Side-chain variants of a minibinder against a BrnT family toxin

A tryptophan flanked by arginines, on a strand beside a glutamate-rich helix, was the most distinctive residue of the site examined on this bacterial BrnT family toxin. All structures and effects on binding described here were a prediction model's estimates, presumably reasonable but never measured.

Target sequence: MFHTLRWRQDRIAHIEQKHGVTQEEVEEAVFNDPYAILLRGPRSESRHDSYIYYLLGRTTGGRYLTVVLLDLGGGAALPVTARDMSQKERRQYKRRRK

Starting binder, 77 residues: NPQADIYLELDDQGRPILVVKKAAPELRPEFRERFRQLVARLDGVPPAELAAKIARINAEFAAFSERYLARERRRRQ

Predicted structure:
Amino acid sequence: MFHTLRWRQDRIAHIEQKHGVTQEEVEEAVFNDPYAILLRGPRSESRHDSYIYYLLGRTTGGRYLTVVLLDLGGGAALPVTARDMSQKERRQYKRRRK
Amino acid sequence: NPQADIYLELDDQGRPILVVKKAAPELRPEFRERFRQLVARLDGVPPAELAAKIARINAEFAAFSERYLARERRRRQ
Repeated sequence: MFHTLRWRQDRIAHIEQKHGVTQEEVEEAVFNDPYAILLRGPRSESRHDSYIYYLLGRTTGGRYLTVVLLDLGGGAALPVTARDMSQKERRQYKRRRK
Repeated sequence: NPQADIYLELDDQGRPILVVKKAAPELRPEFRERFRQLVARLDGVPPAELAAKIARINAEFAAFSERYLARERRRRQ
């Protein structure tokens, strides 16, 4: 799991404006959910040896988030976007919780 | 910065990057609110002054964090 988030200000603004997800909610889902699921996605177009990851996690308030993360290496990631989980993603997450 | 769990730095393009590490004390509402107040001071700061402002903000937040943690240690004694 990632231990560090590196935030660009435009990403914070985008996530809040487009999806109504706060920086704090993303950090809760990434850092504080012991049941979070990390799924490797496509290779990054901007970094040769990096992958995009999809994190399925819950906030402290119980919100189900999908966080899109660019792997920066060394346990650090850049949040690209975040949104509520789809129904399919919620089912996948809930199966892992049992 | 191994001493701070929340801090600012500049990226390759001279833009502020907010670094947040996994740490329980640094995620407390008091720390987050203080840091947000400090980061708001970057609004309208010219690019040439960003590095100095960021260094000052990081130092002020580190001092705040140290005082808070020292108070918590005394409370537990």

In the starting model, the backbones of binder L18, V20 and K22 hydrogen-bonded to those of target W7, L5 and H3, while binder I17 lay against target R6, W7 and R8. Salt bridges joined binder E9 to target R6, binder R32 to target E24 and E27, and binder R36 to target E24. Each candidate carried one edit to the best design so far and was compared with that design.

1. K22R, in the binder's first helix, was predicted to be harmful. Arginine kept the lysine's backbone bond to target H3 and its packing against target H3 and F31, and added a hydrogen bond to the backbone of that phenylalanine. These contacts did not explain the setback.

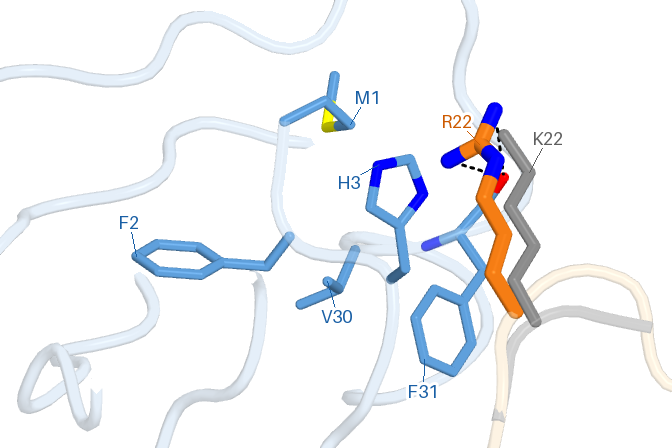
Binder edit K22R, with the old side chain in gray, the new one in orange, and target M1, F2, H3, V30 and F31 in blue. In every panel, a dashed line is a polar contact in that particular model; the discussion ignores those that don't recur across predictions.

2. E9L, in the first strand, was predicted to be very harmful. The glutamate had formed a salt bridge with target R6, and with leucine the binder could not be placed reliably on the target. Leucine offers arginine neither a countercharge nor a side-chain hydrogen bond, suggesting that the polar pairing helped to hold the binder in position.

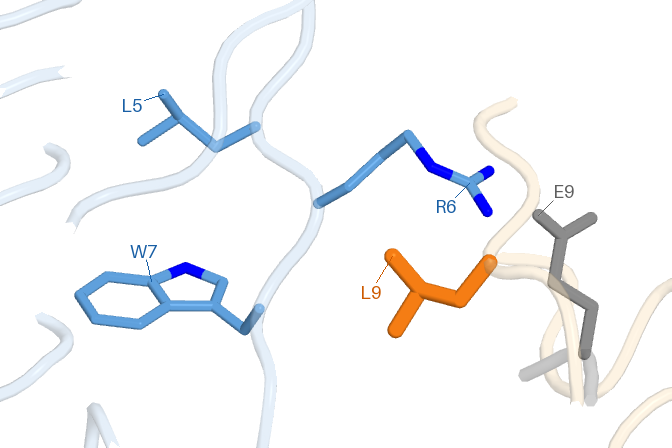
E9L laid onto the earlier design's pose, beside target L5, R6 and W7.

3. The prediction for K22Y was a harmful effect. Like lysine, tyrosine rested against target H3 and F31 and preserved the backbone bond to H3. The ring brought no new interaction, and the contacts left the cause of the decline unclear.

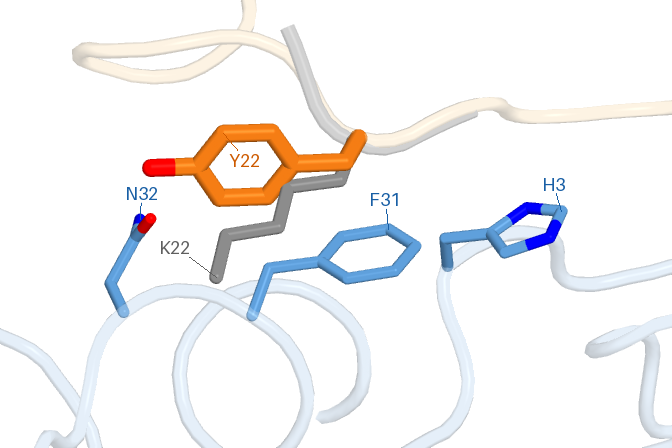
K22Y with target H3, F31 and N32.

4. In the second helix, R32W was computed to be harmful. Arginine had formed salt bridges with target E24 and E27, whereas tryptophan leaned on target Q23. Binder E26 also came close to target E24 and E28, so the acidic helix probably met both less attraction and new repulsion.

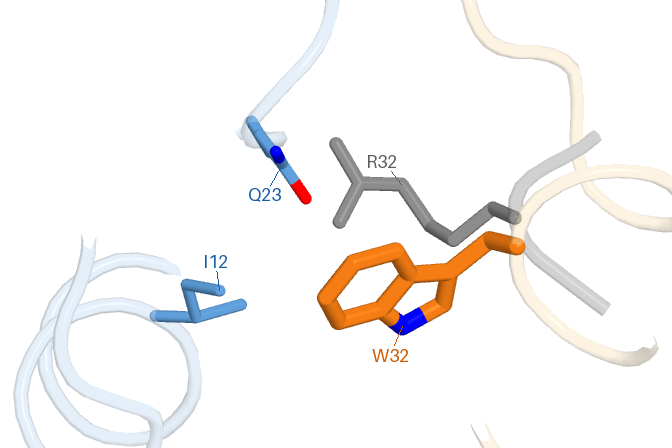
R32W near target I12 and Q23, with the old binder laid onto the new pose.

5. R32Y was predicted to be harmless, though no improvement, and was not kept. Tyrosine gave up the salt bridges but lay against target E24 and E27 and hydrogen-bonded to E27, while binder L18 lost its packing on target W7. The new hydrogen bond and packing may have made up for the missing charge.

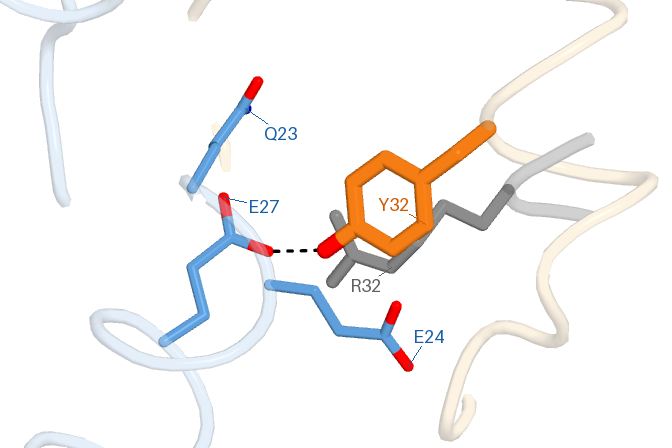
R32Y with target Q23, E24 and E27.

6. L18I, in the second strand, was predicted to be helpful and was carried forward. Isoleucine retained the backbone bond to target W7 without the leucine's packing against it. Elsewhere, binder R15 settled against target R8, and binder R32 lost its salt bridge to target E24. Side chains branched at the beta carbon favor strands, so the gain may have come from a steadier backbone where the two proteins paired.

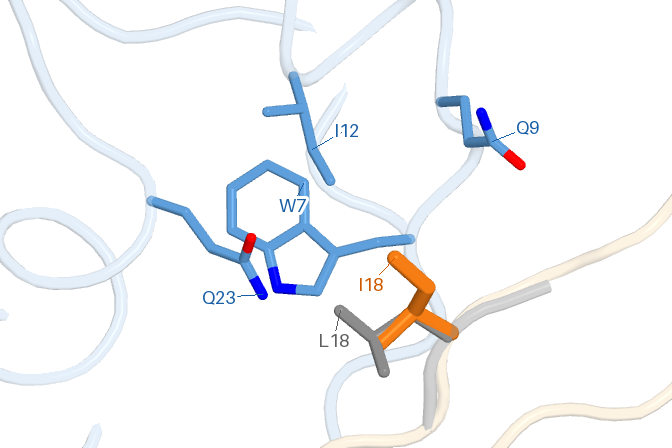
L18I with target W7, Q9, I12 and Q23.

7. F31G, in the binder's second helix, came out neutral in the prediction and was not retained. Neither residue made a lasting contact with the target. Binder R15 came away from target R8, and binder P25 from the target's own F31, at no evident net cost.

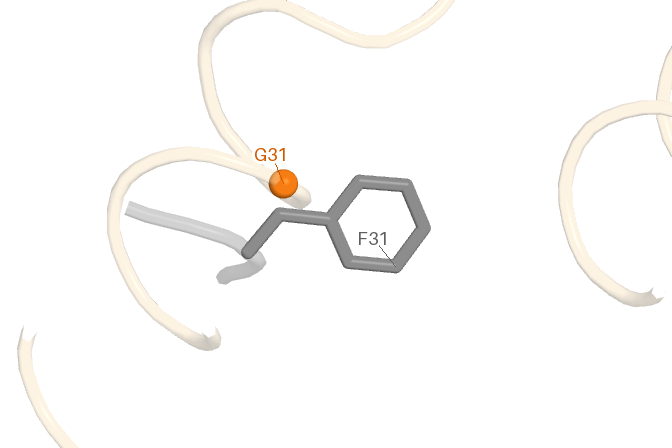
Binder edit F31G, with no target residue close enough to be drawn.

8. Repeated on the design carrying L18I, R32Y was predicted to be harmful. Arginine's salt bridge to target E27 became a hydrogen bond, and the ring lay along target Q23, E24 and E27. Binder V19 gained packing on target R6, but binder R15 and I17 lost theirs on target R8 and W7, respectively. Tyrosine thus seemed an unreliable substitute, dependent on the rest of the interface.

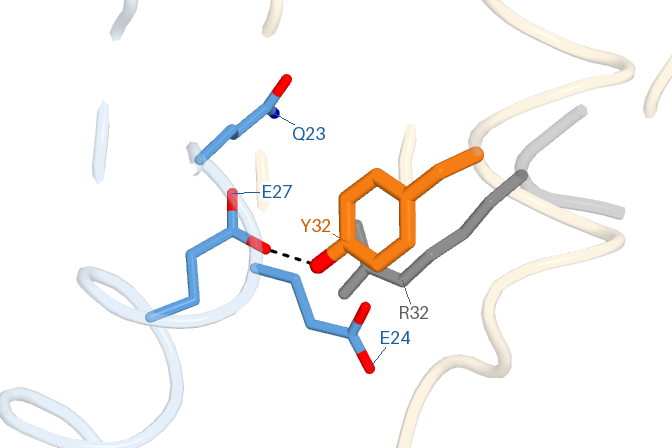
R32Y beside target Q23, E24 and E27.

9. The charge reversal R32E was modelled as harmful. It removed the salt bridge to target E27 and set a carboxylate near target E24, making repulsion a likely cause. Binder P25 also lost contact with target F31, while binder V19 gained contact with target R6.

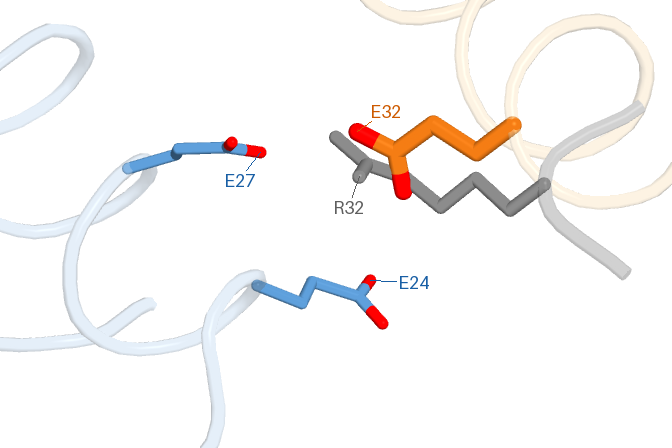
R32E with target E24 and E27.

10. For I18Y, the predicted effect was harmful. Tyrosine kept the backbone bond to target W7, packed against target W7 and I12, and hydrogen-bonded to target Q9. Binder R32 regained its bridge to target E24, but binder R15 and P25 drew away from target R8 and F31. The richer local contacts may have come at the expense of the fit elsewhere.

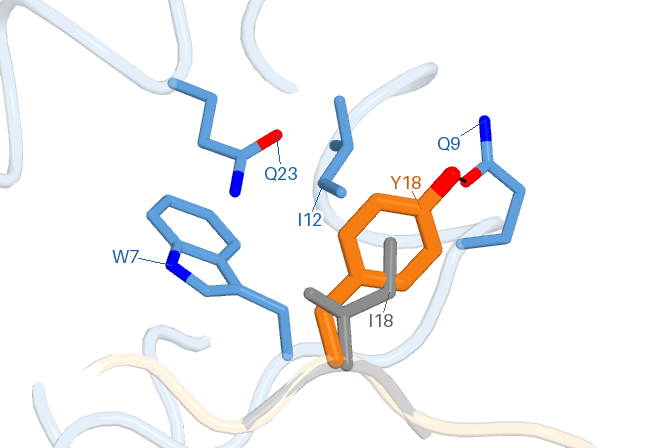
I18Y with target W7, Q9, I12 and Q23.

11. K21R, in the second strand, was predicted to be harmless but offered no advantage and was set aside. Both residues only grazed target H3, T4 and F31, although binder R32 recovered its bridge to target E24. Exchanging one long cation for another at the rim of the interface plausibly changed little.

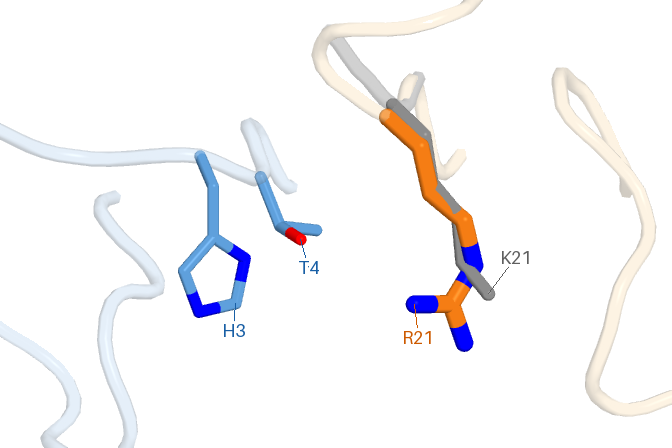
K21R with target H3 and T4.

12. K22V made no appreciable predicted difference, and lysine stayed. Valine preserved the backbone bond to target H3 and the packing against target H3 and F31, and binder R32 again bridged to target E24. A positive charge therefore seemed dispensable at binder position 22, where arginine and tyrosine may have suffered from their bulk.

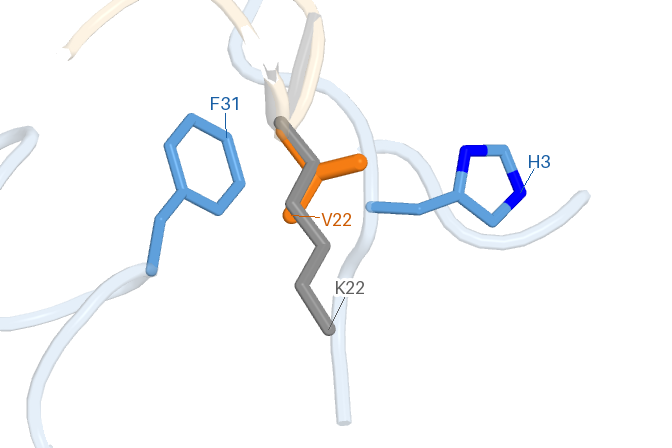
K22V with target H3 and F31.

13. A strongly harmful effect was predicted for V19P, in the second strand. Valine had only brushed target T4, L5 and R6, yet proline left the complex without a dependable arrangement. Proline lacks an amide hydrogen and constrains the backbone, so it probably distorted the strand between binder I18 and V20, both of which had bonded to the target's backbone.

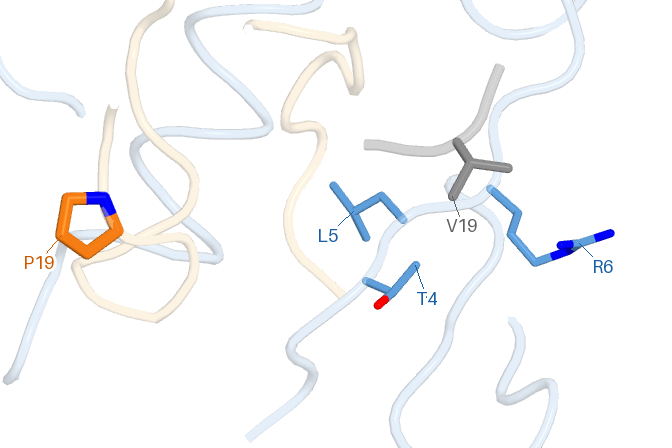
V19P laid onto the earlier design's pose, beside target T4, L5 and R6.

14. R28G, in the loop between the first and second helices, was predicted to be helpful and joined L18I in the best design so far. Neither residue touched the target consistently, but binder K21 now rested on target T4 and binder R32 bridged to target E24. The benefit was presumably indirect, perhaps because glycine's backbone freedom let the neighboring segments settle.

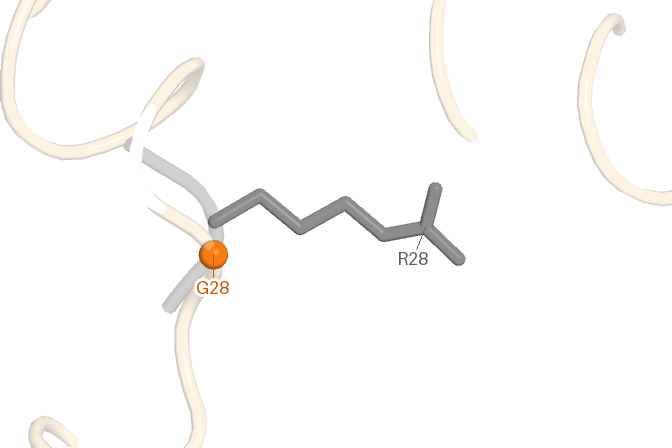
R28G, with no target residue near enough to be shown.

15. E9Q was computed to be harmful. Glutamine still reached target R6, but through a hydrogen bond in place of the salt bridge. Because the two side chains are nearly equal in size, this pointed to the charge itself, in keeping with the larger penalty for nonpolar leucine.

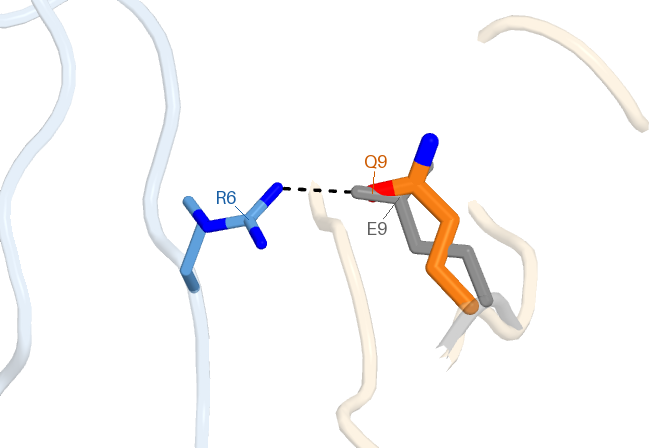
Binder edit E9Q with target R6.

16. With L18I and R28G in place, R32W was predicted to be very harmful. Tryptophan covered target Q23, E24 and E27 but could not replace the salt bridges. Binder V20 lost its packing on target W7, and binder P25 on target E27 and F31, although binder E26 gained a hydrogen bond to target T60. The large neutral ring apparently also unsettled the surrounding interface.

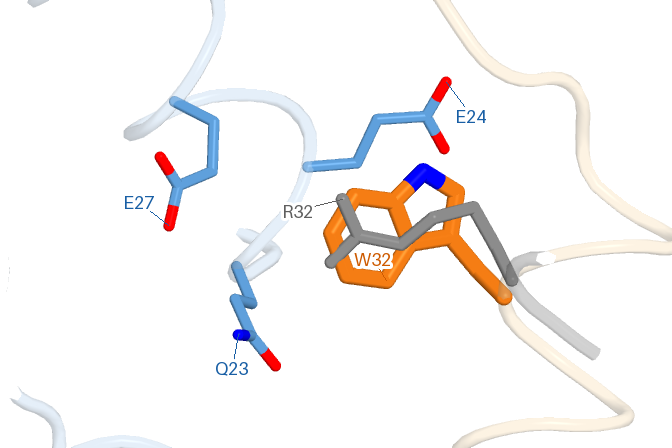
R32W with target Q23, E24 and E27.

17. The model rated I18F as harmful. Phenylalanine maintained the backbone bond to target W7 and added packing against target W7, Q9 and I12, while binder K21 slipped off target T4. Since tyrosine had also fared worse than isoleucine, the likelier problem was aromatic bulk or the loss of beta branching, rather than the hydroxyl.

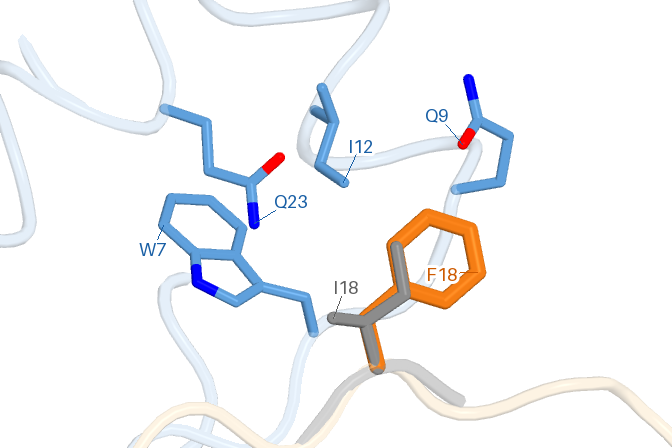
I18F with target W7, Q9, I12 and Q23.

18. P25N, in the first helix, was predicted to be neutral and was not adopted. Proline had lain against target E27, F31 and N32, of which asparagine kept only E27. Binder V20 and K21 lost their packing on target W7 and T4, while binder V19 gained some on target R6. Why these losses cost so little was not apparent.

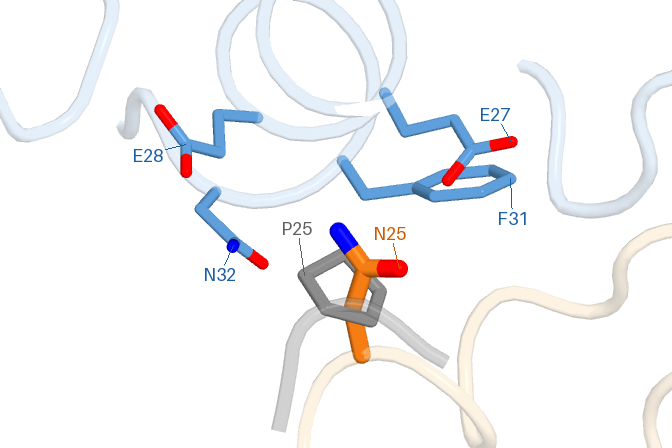
P25N with target E27, E28, F31 and N32.

19. P25L was predicted to be helpful and was kept. Leucine met target E27, F31 and N32 just as proline had, while binder K21 and R32 lost their packing on target T4 and E24. The contacts alone did not account for the gain. A larger hydrophobic side chain may have covered target F31 better than proline or asparagine did, or leucine may have suited the binder's helix better.

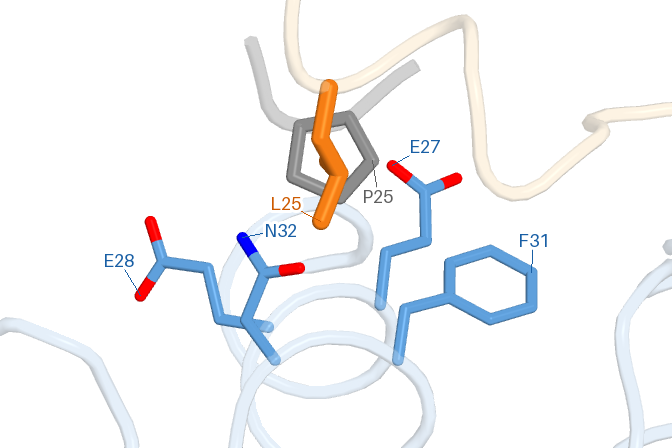
P25L with target E27, E28, F31 and N32.

The best design overall combined L18I, R28G and P25L. It ranked far above the start in the predictions, and its interface was modelled with confidence.

Final binder: NPQADIYLELDDQGRPIIVVKKAALELGPEFRERFRQLVARLDGVPPAELAAKIARINAEFAAFSERYLARERRRRQ

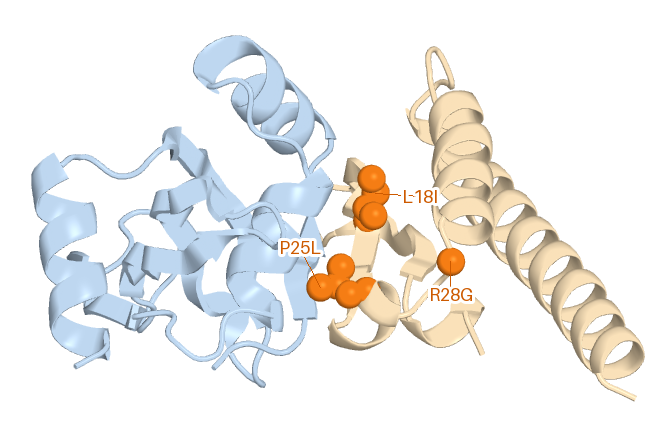
The whole final complex, with the target in pale blue, the binder in pale orange and the side chains that differ from the start as orange spheres.

Against this target, the predictions favored a binder whose backbone, at positions 18, 20 and 22, paired with target W7, L5 and H3, with no proline at position 19 to interrupt it. Binder position 18 did best with beta-branched isoleucine, even though aromatic rings touched more of the target. Position 22 accepted lysine or valine and did worse with arginine or tyrosine. Nonpolar packing came from binder I17 against target R6, W7 and R8 and from binder V20 against target W7 and E27, though neither was varied. Leucine was preferred at binder position 25, beside target F31, and glycine over arginine in the loop at position 28.

The predictions also favored complementary charges: glutamate at binder position 9 facing target R6, and arginine at position 32 facing target E24 and E27, alongside the unvaried binder R36. The edits to avoid there were removing the charge at position 9 and placing an acid or tryptophan at position 32, where even tyrosine at best matched arginine.